# Shaping a minibinder against a beetle thioesterase

The surface this binder covered was a stretch of β-sheet and its adjoining loops on acyl-coenzyme A thioesterase 13 from Scarabaeidae, the scarab beetles. The strands offered aliphatic, aromatic and polar side chains, with a lysine-bearing loop at one edge. The binder, a helical protein of 73 residues, laid its second and third helices across them. All structures and binding effects here were computed, and none were measured.

Target sequence: MSVFDKVMRFIQKGHGFENIMNNVKLISAEKGRCVAEFKVAEEHRNYMNGLHGGYSATIVDKYTSAALHTIIDEDYQDVTVNLNMSYLKGARLGDDVLIEAKSLKVGKNLAFLEAYLKDKKTNDLLVYGSQILFLVPPNRQKT

Starting binder: MSKMMKELFEYLDELEDEGILPKELVENLKEDFEDAAEFAGDTNKKLQKNIKIGFKAIRKQLEAYAKYVRENQ

Backbone model:
Amino acid sequence: MSVFDKVMRFIQKGHGFENIMNNVKLISAEKGRCVAEFKVAEEHRNYMNGLHGGYSATIVDKYTSAALHTIIDEDYQDVTVNLNMSYLKGARLGDDVLIEAKSLKVGKNLAFLEAYLKDKKTNDLLVYGSQILFLVPPNRQKT
Amino acid sequence: MSKMMKELFEYLDELEDEGILPKELVENLKEDFEDAAEFAGDTNKKLQKNIKIGFKAIRKQLEAYAKYVRENQ
Repeated sequence: MSVFDKVMRFIQKGHGFENIMNNVKLISAEKGRCVAEFKVAEEHRNYMNGLHGGYSATIVDKYTSAALHTIIDEDYQDVTVNLNMSYLKGARLGDDVLIEAKSLKVGKNLAFLEAYLKDKKTNDLLVYGSQILFLVPPNRQKT
Repeated sequence: MSKMMKELFEYLDELEDEGILPKELVENLKEDFEDAAEFAGDTNKKLQKNIKIGFKAIRKQLEAYAKYVRENQ
């Protein structure tokens, strides 16, 4: 199974709240990294007509985890230790946004991850995010 | 960075000594933080900052966990 297919399967397991990310298209995936994109739609806007900060945080959370899953097996459990967001520039309705997510360092119980959201046309950095996950390795009692 | 790491590691040792965290987990956490700090080096300031945030975040979560364990023993 390709790394791309592995990441696609991870993304497709989402449902409920994560359906807000159905418009995000995975572009590429490799060990420790993935790239995706989306077009800013009405449901992604805040009341100030910019890209909703909560949506950006959800993107960073999901796609940093996706990048991590290019390295660890799907039967790991993880718990967020910290999700940190820097909102540097807004995006508007119809803008195309590139998501680049990276696994920076993966230990036995900690993973350090980051993501960049950039304007596809200008390459301007819109959002920088980082996440630290606590990893729970699989045990013998799986179903 | 070194000071924050030393303080966290001393706290991890205390939790191990109290039987709250197993020895293997304490060893793994120390190694993971040391490896991340070494990987960041002096040049990746964003990662250095994120690691420092991690020291504080994991400390707070461990404090809450330890309180829970002590209250439910």

At the outset, the binder's helix 2 ran past target residues K105 to L110 and F134, while helix 3 reached V81, N82, Y128 and S130. Both helices touched the target's F112. Each design was compared with its parent, the best sequence up to that point.

## Design 1: A36->W

With A36->W, the parent was predicted to remain by far the better binder. The binder's A36, in helix 2, had rested against the target's F112, and the variant could not be placed reliably on the target. Alanine's methyl group lets a helix come close to an aromatic ring, and tryptophan probably needed more room than there was.

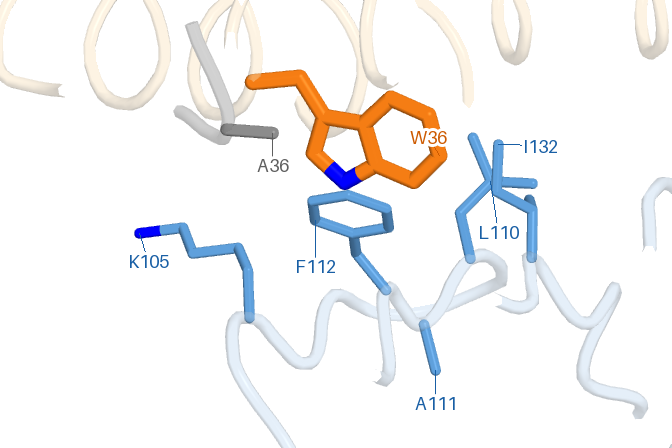
A36->W near target K105, L110, F112 and I132, with the old side chain gray, the new one orange and target residues blue. Each close-up shows one of several predicted models, with close polar atoms joined by dashes; the text counts only contacts that most of the models share.

## Design 2: L25->K + F39->Y

For L25->K + F39->Y, expected binding was much weaker than the parent's. In helix 2, L25 had lain against the target's N109 and F134, and F39 against K105. No dependable bound arrangement emerged. A charged lysine may have been a poor replacement for leucine beside F134, though the substitutions were not separated here.

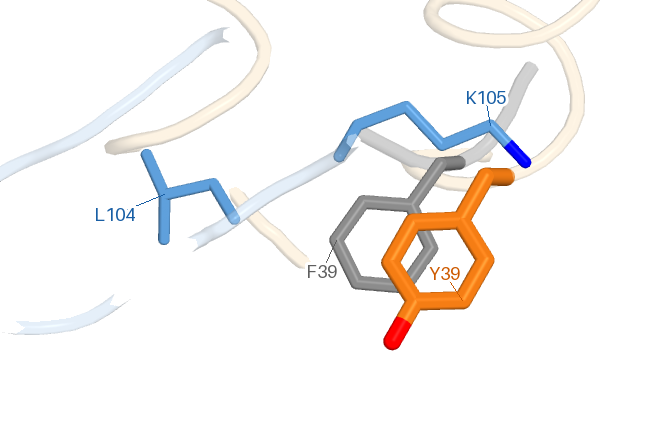
F39->Y beside target L104 and K105.

## Design 3: I53->N

I53->N, in the binder's helix 3, greatly strengthened predicted binding and gave a new parent. Isoleucine had pressed against the target's N82, whereas asparagine only grazed N82 and N84. Nearby, the binder's N50 traded its hydrogen bond to target S130 for packing against S130 and I132, and binder I58 lost contact with target V81. A polar amide plausibly suited this asparagine-rich patch better than a branched hydrocarbon.

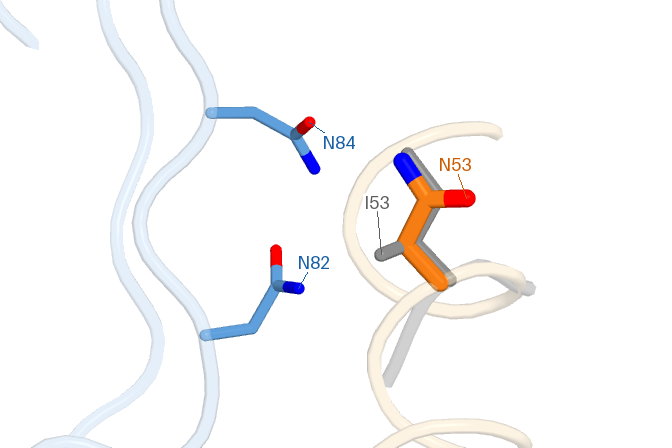
I53->N beside target N82 and N84.

## Design 4: D32->L + A57->I

With D32->L + A57->I, the parent was expected to bind far better, and the variant had no credible placement. The binder's D32 had hydrogen-bonded to the backbone of target K108, N109 and L110, which a leucine side chain cannot do. Isoleucine also added bulk where A57 met target V81 and N82. Losing the grip on the loop was a likely cause, but either substitution could have contributed.

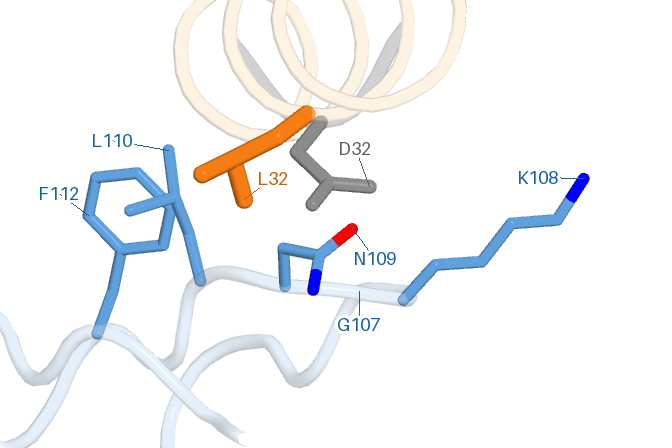
D32->L near target G107, K108, N109 and L110, with the variant laid onto the earlier design's pose.

## Design 5: M4->P + K46->R + N50->L

For M4->P + K46->R + N50->L, expected binding was stronger than the parent's, and all three were carried forward. Position 4, in helix 1, made no lasting target contact before or after. R46 kept the lysine's hydrogen bond to target Y116 and its contact with Y128. L50 extended the asparagine's reach from target S130 and I132 to F112 and Q131, while binder N53 gained a hydrogen bond to target N84. Better nonpolar packing by leucine was an appealing explanation, though the gain belonged to the trio.

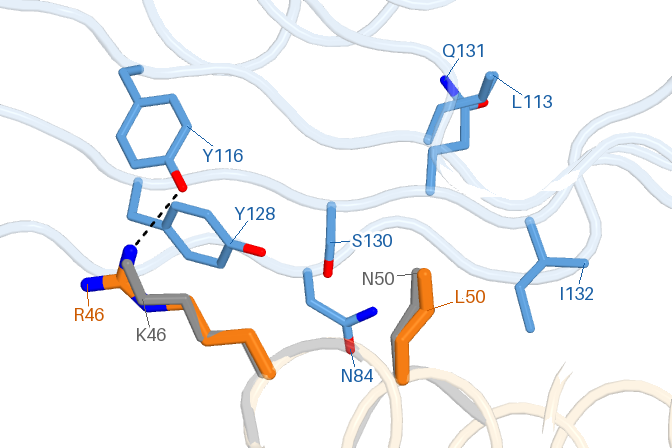
N50->L and K46->R near target Y116, Y128, S130, Q131 and I132.

## Design 6: F33->Y + A36->R + F39->K

F33->Y + A36->R + F39->K, all in helix 2, sharply weakened predicted binding and left the binding geometry uncertain. F33 had touched the target's L110 and F112, A36 its F112, and F39 its K105. The variant brought a hydroxyl to a greasy patch and positive charges near a target lysine. Arginine may also have crowded position 36, as tryptophan seemed to.

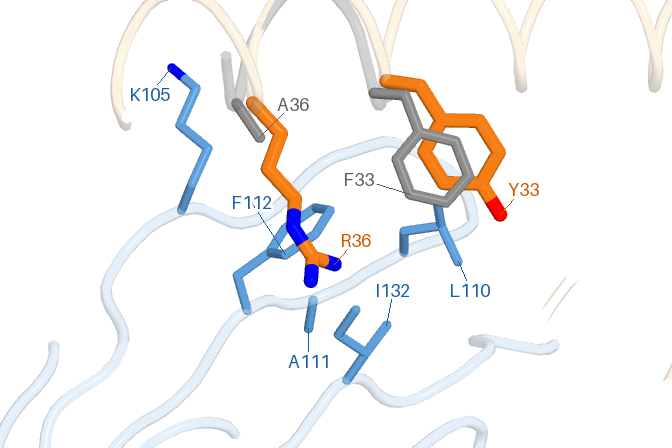
A36->R and F33->Y near target K105, L110 and F112, with the variant laid onto the earlier design's pose.

## Design 7: L29->Y + A57->M

With L29->Y + A57->M, the parent was predicted to stay well ahead. The binder's L29 had nestled against target L110 and F134, and A57 against V81 and N82. Both side chains grew, and no reliable complex was found. Crowding at either site could have been responsible.

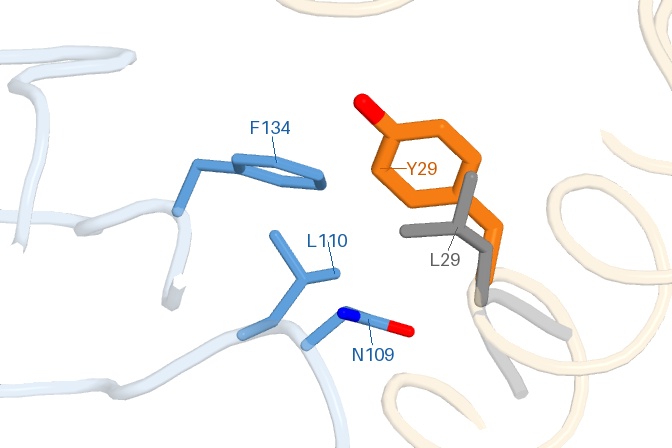
L29->Y near target N109, L110 and F134.

## Design 8: F39->V

For F39->V, expected binding was weaker than the parent's. Valine still touched the target's K105, but binder L29 lost target F134, and the hydrogen bond from binder N53 to target N84 disappeared. Both losses lay away from the substitution, so the local contacts offered little explanation.

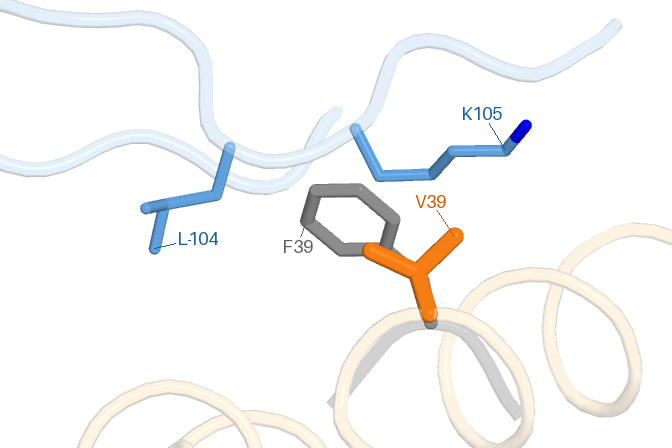
F39->V beside target L104 and K105.

## Design 9: M5->Q

M5->Q, in helix 1, strengthened predicted binding and joined the parent. Neither methionine nor the more polar glutamine made a persistent contact with the target, so the interface did not explain the gain.

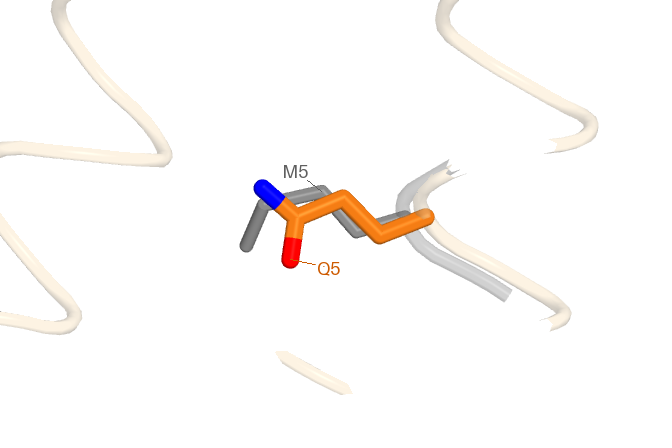
M5->Q, with no target residue close enough to be drawn.

## Design 10: N44->D + L50->F

With N44->D + L50->F, the parent was expected to bind much more strongly. The binder's loop residue N44 had brushed target L104, and aspartate lost that touch. F50 kept leucine's partners and added L104. Binder F39 also reached L104, and R46 gained a salt bridge to target E114 and a hydrogen bond to Y128. However, binder L47 lost both L104 and F112, and N53 lost its bond to N84. The larger ring may have displaced L47, although the aspartate's effect was not isolated.

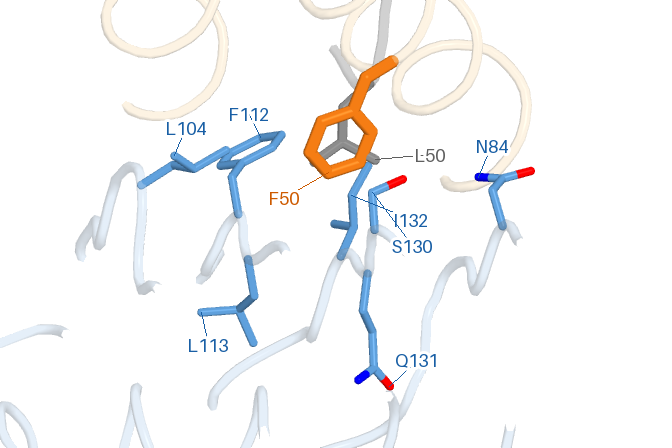
L50->F near target L104, F112, S130, Q131 and I132.

## Design 11: F39->V

For F39->V, now in a parent carrying Q5, expected binding was about level with the parent's, and the substitution was not kept. Valine only skimmed target L104 and K105, where phenylalanine had leaned on K105. The earlier penalty therefore did not look like a general need for a ring here.

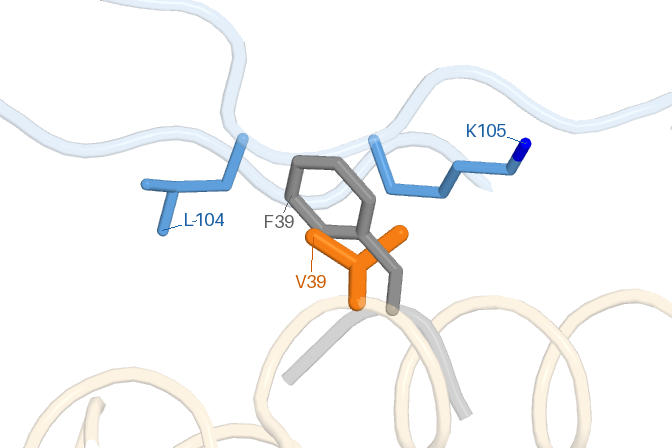
F39->V near target L104 and K105.

## Design 12: L47->V

L47->V, in helix 3, greatly weakened predicted binding. Leucine had spanned the target's L104 and F112, but the shorter valine reached only L104. Binder L50 also lost target Q131, and N53 its bond to N84. New contacts from binder F39 to L104 and from R46 to E114 did not compensate. Leucine's reach to F112 appeared to matter, and valine's lower helix propensity may have added to the cost.

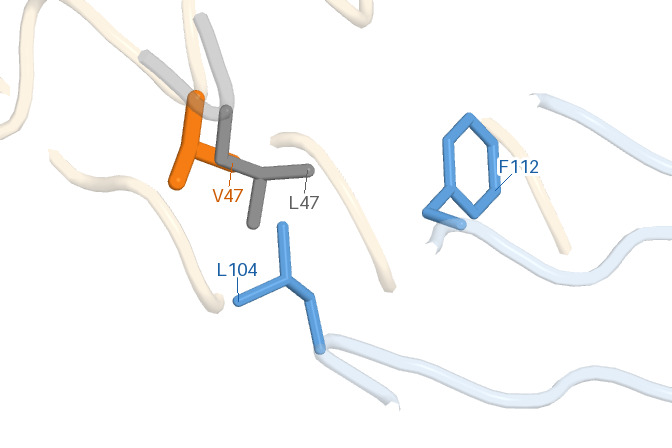
L47->V beside target L104 and F112.

## Design 13: L25->P + F39->R + L50->R

With L25->P + F39->R + L50->R, the parent was predicted to be far superior, and the variant found no convincing fit. Proline could have distorted helix 2 where L25 met target N109 and F134. One arginine faced the target's like-charged K105, and the other put a charge where leucine had covered F112 and I132. Any of these might have sufficed.

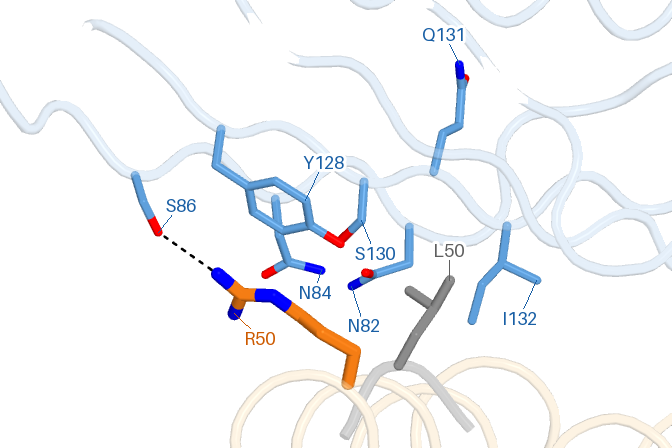
L50->R near target N84, S130, Q131 and I132.

## Design 14: F39->Y + I58->A

For F39->Y + I58->A, expected binding was on par with the parent's, and neither was retained. Tyrosine preserved the contact with target K105, while alanine kept only a faint touch of V81. Binder N53 lost its bond to target N84 at no evident cost. Tyrosine's tolerance here made L25->K the likelier culprit in design 2.

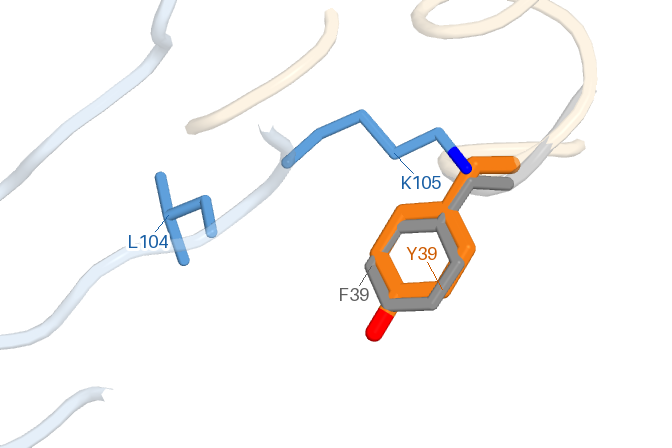
F39->Y near target L104 and K105.

## Design 15: A57->S

A57->S, in helix 3, left predicted binding essentially as it was, so alanine stayed. Serine kept the contacts with target V81 and N82 and added a hydrogen bond to N82, while binder N53 lost its bond to N84. A small polar group apparently fitted without offering a net advantage.

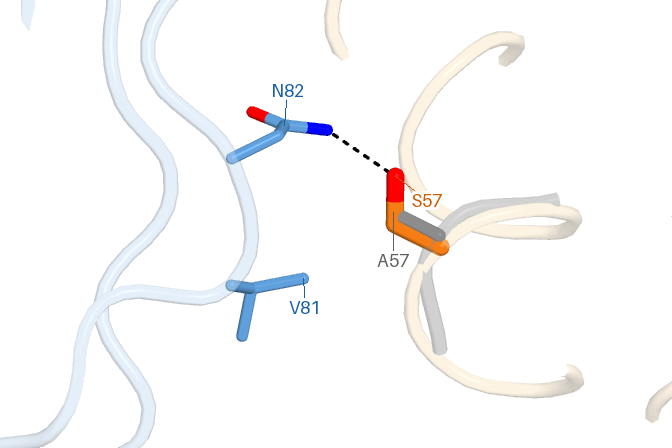
A57->S beside target V81 and N82.

## Design 16: L29->F + L47->S

With L29->F + L47->S, the parent was expected to remain much the stronger binder. F29 kept leucine's contacts with target L110 and F134. S47 lost F112 and was left just grazing L104 and E114. As with valine at 47, binder F39 reached L104, L50 lost Q131, and N53 lost its bond to N84. That resemblance pointed to the serine, without clearing the phenylalanine.

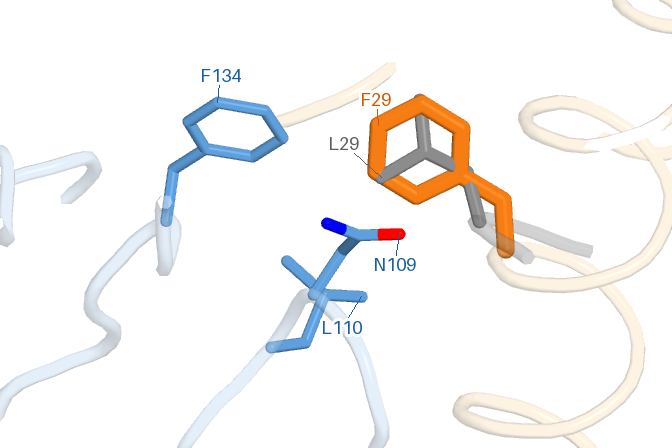
L29->F near target N109, L110 and F134.

## Design 17: R59->H

For R59->H, expected binding matched the parent's, and arginine remained. This helix 3 position had no consistent target contact with either side chain, which fitted the neutral result.

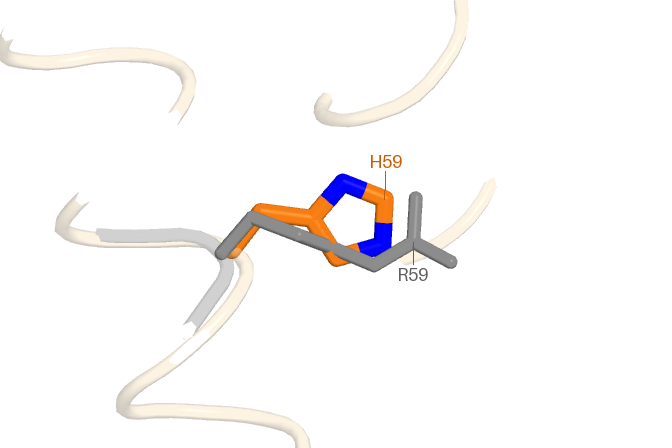
R59->H, with no target residue close enough to be drawn.

## Design 18: K56->V + Q61->I

K56->V + Q61->I, both in helix 3, strengthened predicted binding and became the parent. Position 56 stayed clear of the target. Q61 had touched the target's V81 and hydrogen-bonded to its backbone, and isoleucine kept only the packing. Binder L29 also lost target F134. A nonpolar partner may have suited V81 better, but the valine at 56 could have contributed indirectly.

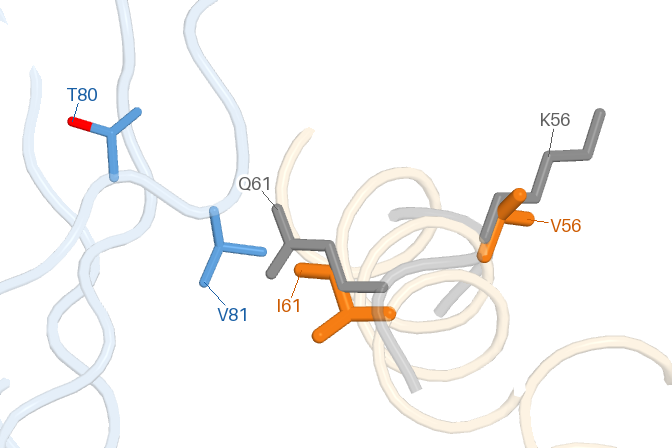
Q61->I and K56->V, with target T80 and V81.

## Design 19: F39->V + R59->H

With F39->V + R59->H, the parent was predicted to be roughly equalled, and it was retained. Valine again made only glancing contact with target L104 and K105, and position 59 remained off the interface.

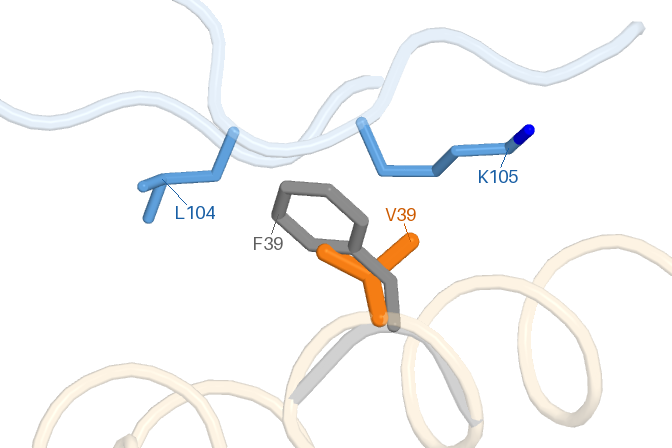
F39->V beside target L104 and K105.

## The final binder and what the target wants

Design 18 was the best overall, with a confidently modelled interface and far stronger predicted binding than the start. It carried M4->P + M5->Q + K46->R + N50->L + I53->N + K56->V + Q61->I.

Final binder: MSKPQKELFEYLDELEDEGILPKELVENLKEDFEDAAEFAGDTNKRLQKLIKNGFVAIRKILEAYAKYVRENQ

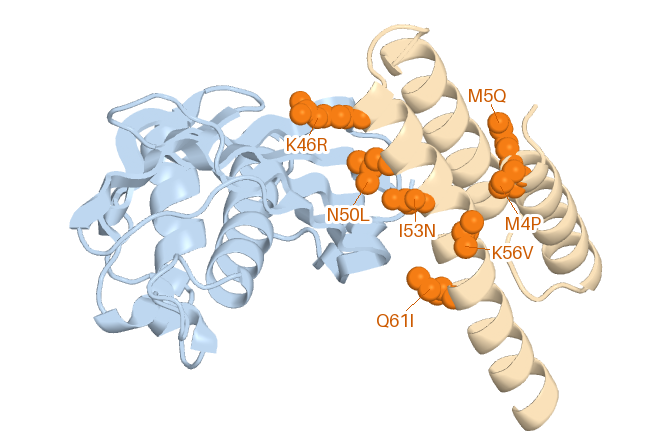
The final complex, with the target pale blue, the binder pale orange and side chains that differ from the start as orange spheres.

The predictions favored a closely fitted nonpolar cluster around the target's F112, made from the binder's F33, A36, L47, L50 and I51. Single substitutions argued most clearly for a small residue at 36 and leucine's reach at 47. Leucine also looked suitable at 50, where the variants with phenylalanine or arginine fared badly, albeit alongside other changes.

Around that cluster, the favored binder held the target's K108 loop with D32, helped by N28 and a salt bridge from E31, with L25 against target F134 and L29 against L110. It set R46 against target Y128, offered the polar N53 to the N82 and N84 patch, and met V81 with I58 and I61. Alanine or serine sufficed at 57, while position 39 generally tolerated uncharged alternatives.

The predictions discouraged bulk at 36, shortening 47 and returning to isoleucine at 53. With less certainty, they also warned against enlarging 29 or 57, losing D32's backbone hydrogen bonds, or placing charges against the target's nonpolar patches.